# Mutating a nanobody against Arabidopsis SSL2

The target was Protein STRICTOSIDINE SYNTHASE-LIKE 2 (SSL2) from Arabidopsis thaliana.

Target sequence: EGPKHGGESMLTVQIPDFRLIPTTGALGPESFVFDFFGDGPYTGLSDGRIVKWLANESRWIDFAVTTSAREGCEGPHEHQRTEHVCGRPLGLAFDKSTGDLYIADAYMGLLKVGPTGGVATQVLPRELNEALRFTNSLDINPRTGVVYFTDSSSVYQRRNYIGAMMSGDKTGRLMKYDNTKQVTTLLSNLAFVNGVALSQNGDYLLVVETAMCRILRYWLNETSVKSQSHDNYEIFAEGLPGFPDNIKRSPRGGFWVGLNTKHSKLTKFAMSNAWLGRAALGLPVDWMKVHSVWARYNGNGMAVRLSEDSGVILEVFEGKNENKWISISEVEEKDGTLWVGSVNTPFAGMYKI

Starting nanobody, numbered sequentially along the chain: QVQLVETGGGLVQPGGSLRLSCTASGFTFDDYAMNWVRQAPGKGLEWLSGISGSGSDTSYADSVKGRFTISRDNAKNTLYLQMNSLQPDDTAVYFCAKDSYSDFYWGYLDYWGQGTQVTVSS

Predicted starting complex, target first:
Amino acid sequence: EGPKHGGESMLTVQIPDFRLIPTTGALGPESFVFDFFGDGPYTGLSDGRIVKWLANESRWIDFAVTTSAREGCEGPHEHQRTEHVCGRPLGLAFDKSTGDLYIADAYMGLLKVGPTGGVATQVLPRELNEALRFTNSLDINPRTGVVYFTDSSSVYQRRNYIGAMMSGDKTGRLMKYDNTKQVTTLLSNLAFVNGVALSQNGDYLLVVETAMCRILRYWLNETSVKSQSHDNYEIFAEGLPGFPDNIKRSPRGGFWVGLNTKHSKLTKFAMSNAWLGRAALGLPVDWMKVHSVWARYNGNGMAVRLSEDSGVILEVFEGKNENKWISISEVEEKDGTLWVGSVNTPFAGMYKI
Amino acid sequence: QVQLVETGGGLVQPGGSLRLSCTASGFTFDDYAMNWVRQAPGKGLEWLSGISGSGSDTSYADSVKGRFTISRDNAKNTLYLQMNSLQPDDTAVYFCAKDSYSDFYWGYLDYWGQGTQVTVSS
Repeated sequence: EGPKHGGESMLTVQIPDFRLIPTTGALGPESFVFDFFGDGPYTGLSDGRIVKWLANESRWIDFAVTTSAREGCEGPHEHQRTEHVCGRPLGLAFDKSTGDLYIADAYMGLLKVGPTGGVATQVLPRELNEALRFTNSLDINPRTGVVYFTDSSSVYQRRNYIGAMMSGDKTGRLMKYDNTKQVTTLLSNLAFVNGVALSQNGDYLLVVETAMCRILRYWLNETSVKSQSHDNYEIFAEGLPGFPDNIKRSPRGGFWVGLNTKHSKLTKFAMSNAWLGRAALGLPVDWMKVHSVWARYNGNGMAVRLSEDSGVILEVFEGKNENKWISISEVEEKDGTLWVGSVNTPFAGMYKI
Repeated sequence: QVQLVETGGGLVQPGGSLRLSCTASGFTFDDYAMNWVRQAPGKGLEWLSGISGSGSDTSYADSVKGRFTISRDNAKNTLYLQMNSLQPDDTAVYFCAKDSYSDFYWGYLDYWGQGTQVTVSS
């Protein structure tokens, strides 16, 4: 009854039993975590809230906020314009030994909040936390408590993410924070680094480079050299059919990767010629709005489950017809259910497999 | 059917000790990690400790580290929690819970016992 191979070819997941679960008052349930009791999921929203799903009551409750200044954050308005004030929690992970929830907030840095919720507080000293310009994702080793996290760009904040994608920026970093209260850079010079996931045995990390459409494997069992060496990592998966976002372990083996949008020959050409992107960024054009319109007409979010051994695609999640997703940021699999998130939908998906 | 039955709770004075037991049936016990969780009056659930299926690996919440010891006897399908230096804020219902994996680090608690009451009062 051990682990099973996926099919030899890509399979579209057919899920007849599903719900779309509204996130009333906000958008973008883009990542999910369950606590160690199996309750949740918890998710961060566009207004700086973190909410918890109460399955027995079929509703979300407020759990935490990433900033104490809440005036103008909730309610109907363009939340994208207020994220830098209200916070935008993107990554979530629990520390088992304390019950604390750690939060990668795009603007507020690496935060934590106790098991009863409330206002999250900074984990790092102010100077180090302020150096995090686009805190995106984290994972925690439940045995050691070590926090691994990503800063997608030291130049472009989330509100300017098109710059991180188009400019050829390679200022992304993979870092750790441990019991010594020190931040250690594990990898630098990453192109829009995004999701991070620790392996089952804790011997490696998978880290997403969104702008390169690839995933790297960083080995933790070897001595890292901070002299810009790349000998501790290898390419785990490349040539992905879309721009990868978050990555999460699957209880059936392997890793789910959310793919925000499929890429095309045009997007591949643009990404290969950073000078064109830099020239375009110099124009008086709201490139965020342009991308948003383009995505509405051309986006087709999907997710793939990759083999932990080889990085080959074992399984594909892609909506059809009325279930089509404009973009998918994450799939969190629990108890035969796929929780599907997006950076910009007013709902989460719950698909029983 | 999976069944978990906790025993050993009761009333104890501050500074005292108790040993909780959890007898498991309905699954291959040593294939799965096991956990202890408590719920104090009017509070949420608090994970306390986990032990791998083989018993070779254990972990503890900061609140109980050094005072509580988790163990298992796979031949008897029994999980234990030795609780020393008990204080009034240890008063809670204590639950035995099966993990979905052989390693308690990555799974979720899919089956729970009914719980046993521990009361620490002078």

None of these binders was made or tested, and all structures and binding effects are computed predictions.

## D57Q and L109T

The first variant combined D57Q in the nanobody's CDR2 loop with L109T in CDR3, and it ranked as poorly as the start. One mutation removed a negative charge, and the other made a hydrophobic side chain smaller and more polar. The model could not place either design reliably on SSL2, so there were no contacts to compare. Both mutations were dropped.

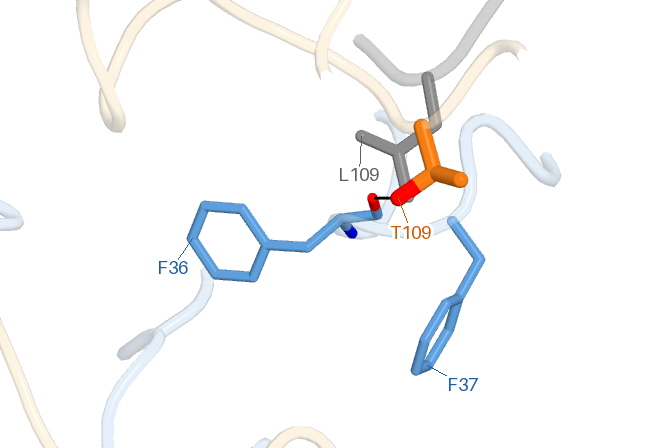
L109T near target F36 and F37, with the old side chain in gray, the new one in orange and target residues in blue. These views use one predicted model apiece and draw its polar contacts as dashes; some don't hold up in repeat predictions, and the text doesn't count them.

## T7S, A61P and D89E

The framework mutations T7S, A61P and D89E left the ranking just as low. T7S and D89E were conservative swaps, while proline restricts the backbone. The nanobody still had no convincing position on the target, and the starting sequence stayed.

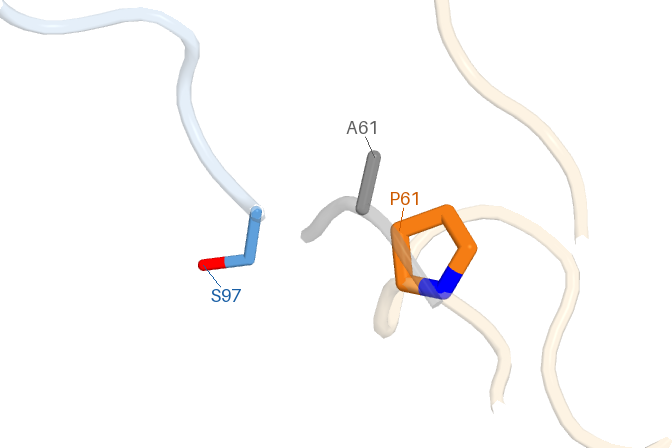
A61P shown with target S97.

## G50E and F104S

With G50E in CDR2 and F104S in CDR3, the nanobody ranked better, and this variant became the best design so far. It now had a defined binding mode, in which the new E50 formed a salt bridge with target K96. Glycine had offered no side chain to meet that positive charge.

Binder S104 made no consistent contact. The salt bridge was the more visible explanation, but removing a bulky phenylalanine may also have let CDR3 settle, and this variant could not separate the two effects.

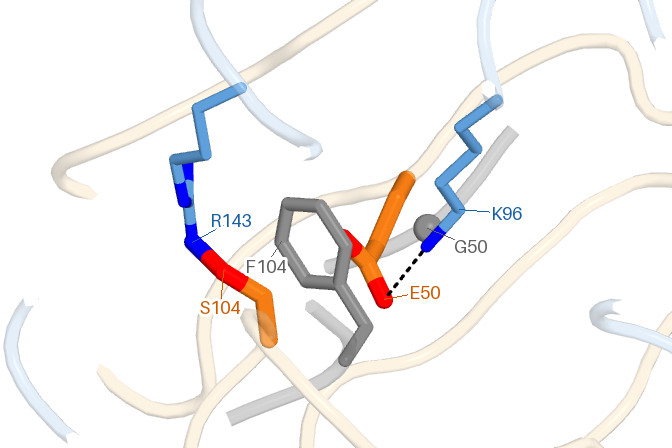
G50E and F104S with target K96 and R143.

## E50K and D103S

Pairing E50K with the CDR3 mutation D103S made binding far less likely, by the model. The nanobody no longer docked reliably. Lysine put a positive charge where E50 had paired with target K96, plausibly turning attraction into repulsion. Binder D103 had made no lasting contact, which pointed toward the charge reversal, although D103 could have supported the loop's shape. E50 and D103 were retained.

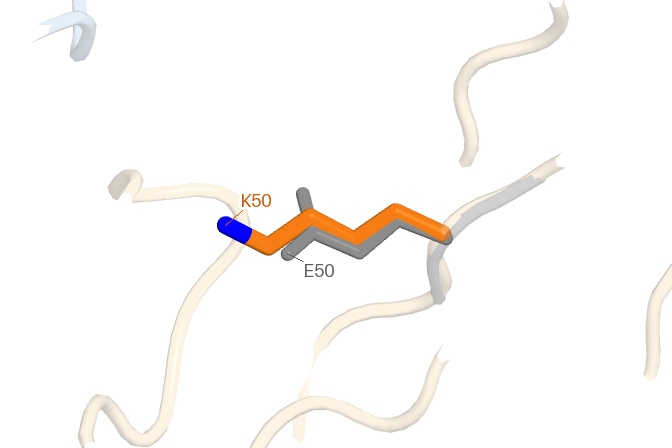
E50K, with the old binder laid onto the new pose and no target residue close enough to draw.

## L48V, S59Y and Q87R

A variant carrying S59Y in CDR2 and the framework mutations L48V and Q87R ranked about level with the best design so far. Neither framework position engaged SSL2, while the larger Y59 reached target R143, which serine had not.

Elsewhere, binder E50 gained a salt bridge to R143, binder D62 met target T98, and binder Y101 traded packing against target P251 for a hydrogen bond to its backbone. However, binder Y105 and W106 lost their packing against target R143 and P142, respectively. The gains and losses may have cancelled, and the mutations were not kept.

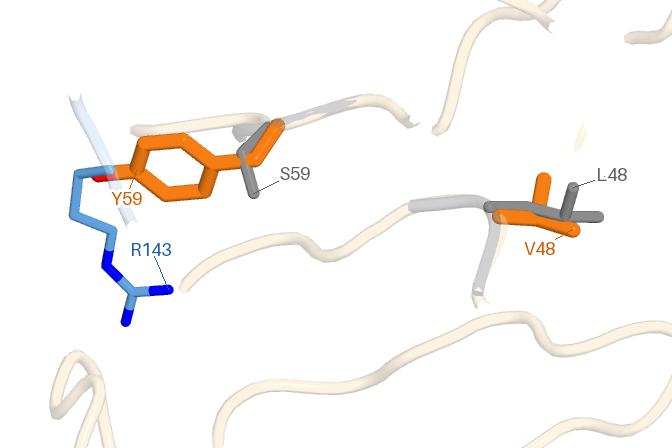
S59Y and L48V with target R143.

## T23A and Q117L

T23A and Q117L made essentially no difference to the ranking. Both replaced polar framework residues with nonpolar ones at positions that did not engage SSL2 before or after. Neither was carried forward.

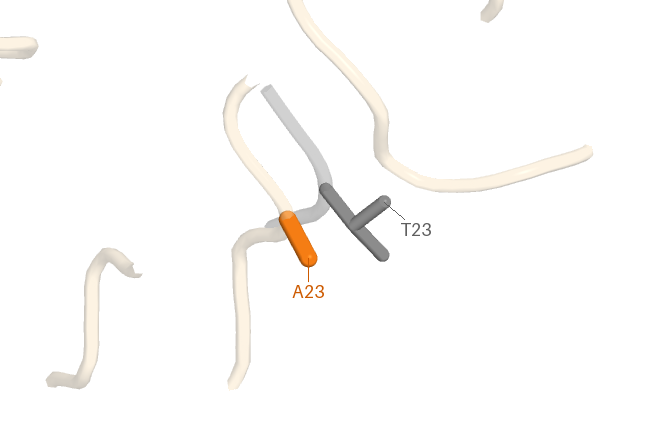
T23A, with no target residue near enough to show.

## S104T and L109M

Together, the CDR3 mutations S104T and L109M were expected to help binding, and both entered the best design so far. Binder L109 had rested against target F37 and formed a backbone-to-backbone hydrogen bond with target F36. Methionine preserved those interactions and also packed against F36, as suits a long, flexible, nonpolar side chain beside aromatic rings.

Binder T104 just grazed target Q200, where serine had made no regular contact. Binder N35 also gained a hydrogen bond to target K96, and binder Y108 settled against F36. Either mutation, or both, could have produced the improvement.

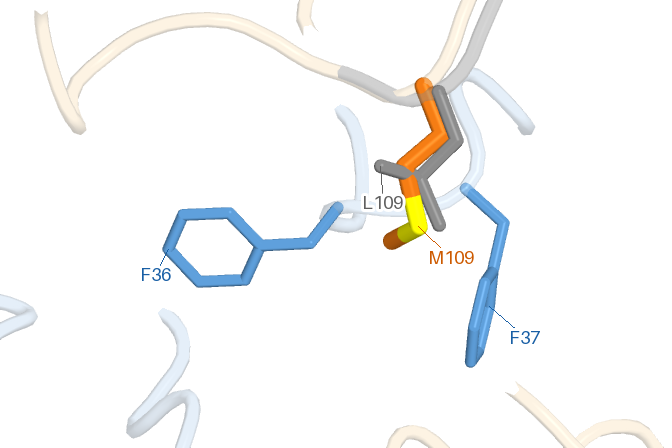
L109M beside target F36 and F37.

## Q87R

Tried alone, Q87R left the ranking about where it was and was not adopted. Neither side chain at this framework position engaged the target. In CDR3, W106 lost its packing against target I140 and its hydrogen bonds to the backbone of target S199 and Q200. It instead lay against S199 and, along with binder Y105, against target G202. Those particular hydrogen bonds therefore seemed replaceable.

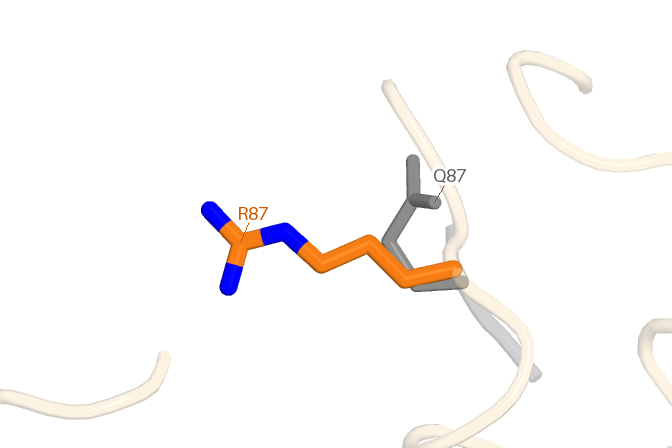
Q87R, with no target residue within drawing range.

## Q1E, S59T and Q117L

Combining S59T in CDR2 with Q1E and Q117L in the framework was expected neither to help nor to hurt. The framework positions stayed out of the interface, and T59 only brushed target R143.

Binder T104 and Y105 gained hydrogen bonds to target Q200 and R143, respectively. Meanwhile, the hydrogen bonds from binder N35 to target K96 and from binder W106 to the target's S199 backbone disappeared, as did Y105's packing against target P142. It looked like an even trade, and the best design so far stood.

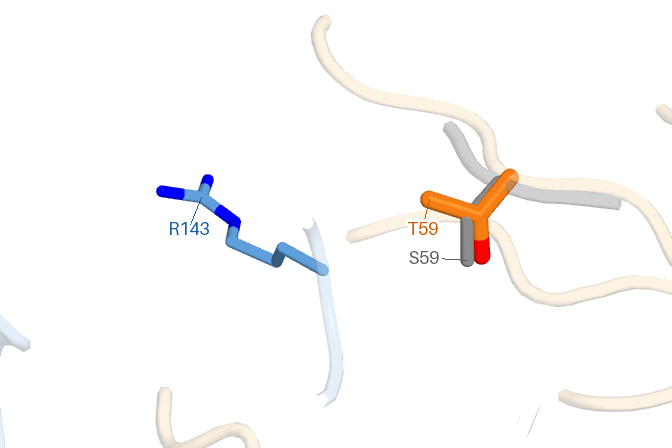
S59T near target R143.

## Y105T and W106T

Replacing neighboring CDR3 aromatics through Y105T and W106T gave a variant that ranked worse. Binder W106 had spread across target I140, P142, L198, Q200 and R249 while hydrogen bonding to the backbone of S199 and Q200. The much smaller T106 reached only R249, through packing and a hydrogen bond.

Binder Y105 had lain against target P142 and R143 and hydrogen bonded to the backbone of target N201. T105 took over part of the tryptophan's site, touching P142, L198, S199 and Q200 and picking up its backbone hydrogen bonds. Binder D103 also came against Q200 and N201.

Despite these new contacts, the threonines probably filled the surface less well than the rings had. The loss could not be assigned to either mutation alone, and both aromatics stayed.

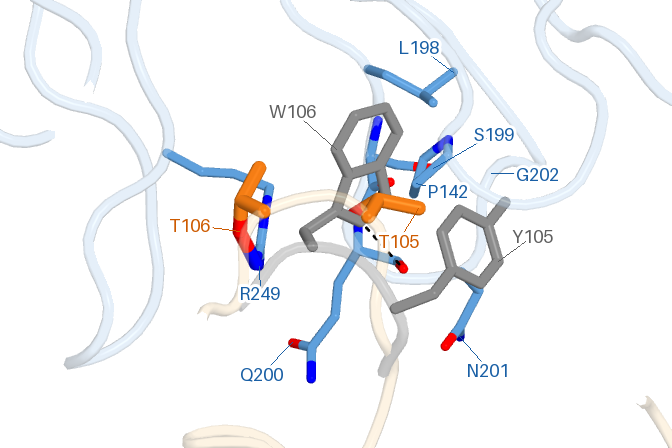
Y105T and W106T, with the old binder laid onto the new pose, among target P142, L198, S199, Q200, N201, G202 and R249.

## W112R

The single framework mutation W112R ranked slightly better and was carried forward. Tryptophan had packed against target F37, whereas arginine made no persistent contact with SSL2. The contacts did not explain this small gain, although it suggested that the design could do without that aromatic pairing.

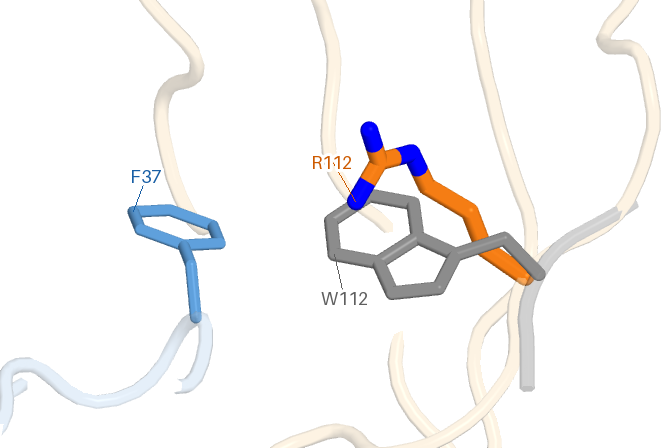
W112R with target F37.

## S59T

On its own, S59T ranked about the same as the best design so far and was set aside. Unlike serine, threonine packed against target R143. Binder E50 also gained a salt bridge to R143, while binder W106 lost touch with target N141. As in the earlier variants at position 59, reaching R143 brought no clear predicted benefit.

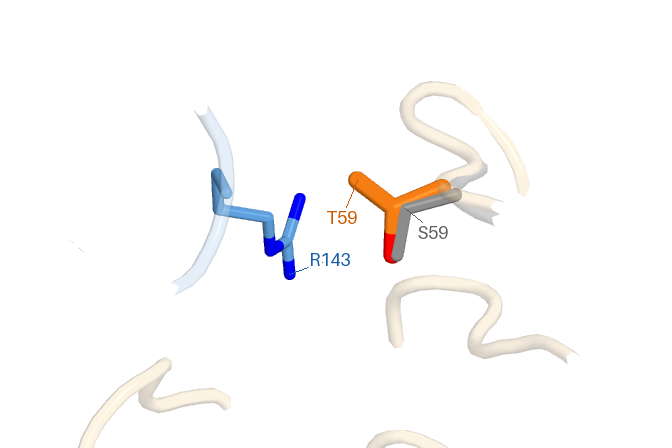
S59T alongside target R143.

## T23A and T104S

The framework mutation T23A, combined with a return to serine through T104S in CDR3, was expected to hurt binding. Position 23 remained outside the interface, and T23A had already appeared in a neutral variant, so T104S was the likelier cause.

Both threonine and serine hydrogen bonded to target Q200, so that bond did not explain the difference. Elsewhere, binder W106 and Y108 lost packing against target N141 and F36, respectively, while binder S59 and M109 gained it against target R143 and K96. Threonine's branched side chain may have helped hold CDR3 in a favorable shape. Neither mutation was kept.

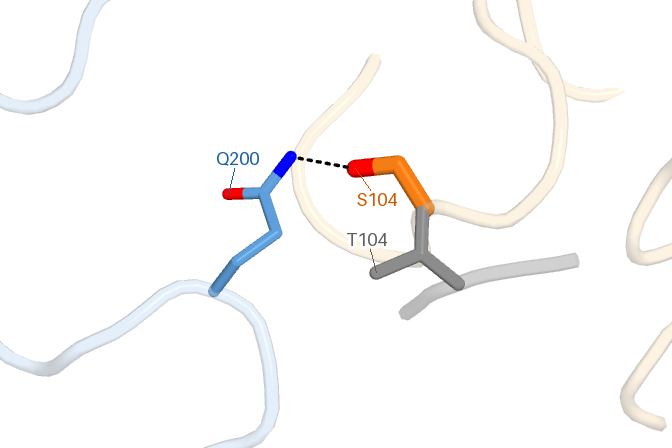
T104S beside target Q200.

## D57Y and W106Q

D57Y in CDR2 and W106Q in CDR3 together left the ranking roughly unchanged. Binder Y57 still packed against target R143 but lost the salt bridge that aspartate had made. Binder Q106 touched only target R249, giving up the tryptophan's packing against I140, N141, P142, L198 and Q200, along with its backbone hydrogen bonds.

Binder Y105, however, gained contacts with target N141, L198 and G202. One reading is that the remaining aromatic covered for the missing one, which was impossible when both became threonine. Y57 may also have compensated. The variant was not adopted.

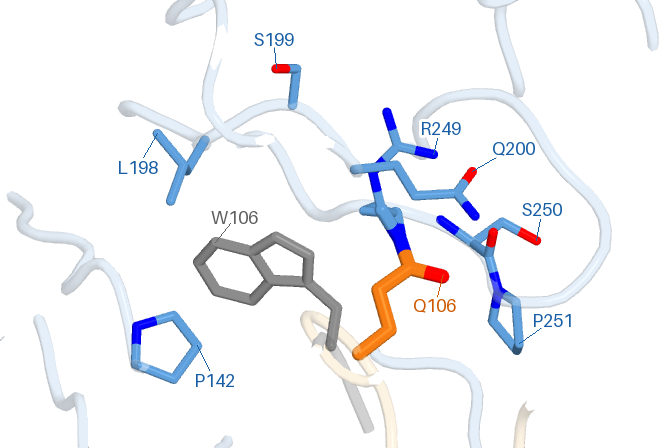
W106Q among target P142, L198, S199, Q200, R249, S250 and P251.

## The final design: G50E, F104T, L109M and W112R

The best design overall was the one reached with W112R. It ranked far better than the start, and its predicted interface was moderately confident.

Final sequence: QVQLVETGGGLVQPGGSLRLSCTASGFTFDDYAMNWVRQAPGKGLEWLSEISGSGSDTSYADSVKGRFTISRDNAKNTLYLQMNSLQPDDTAVYFCAKDSYSDTYWGYMDYRGQGTQVTVSS

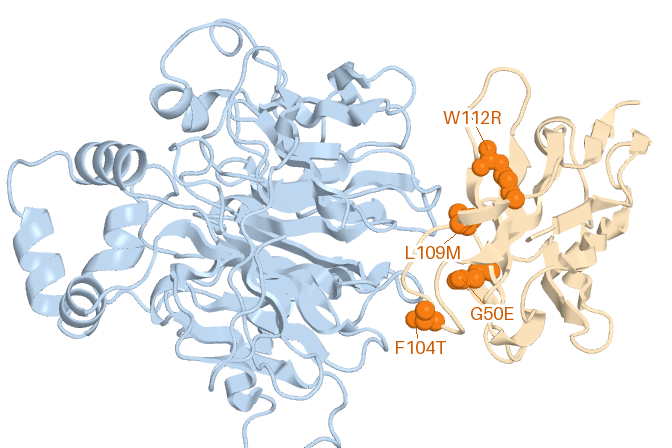
The whole final complex, with SSL2 in pale blue, the nanobody in pale orange and the side chains that differ from the start as orange spheres.

## What SSL2 wants from a binder

The predictions favored an acidic side chain at binder position 50, facing target K96, with binder N35 hydrogen bonding to the same lysine and W47 packing against it. Binder D57 made a similar charge pair with target R143, though one variant lost it without a net penalty.

Around target F36 and F37, the model favored nonpolar packing. Binder M109 covered both residues and hydrogen bonded to the F36 backbone, while framework V37 and L45 lay against F37. Binder Y108 spanned target F36, F37, G38, K334 and D335, with a hydrogen bond to D335.

In the middle of CDR3, the predictions favored threonine over serine at 104, beside target Q200, and aromatic bulk at 105 and 106, facing the surface around target P142, R143, L198 and R249. Binder Y101 added packing against target P251.

The changes to avoid, each inferred from a paired mutation, were a positive charge at 50, serine at 104 and shrinking both 105 and 106 at once. Larger side chains at 59 and framework swaps outside the interface offered little predicted gain, even when new contacts appeared.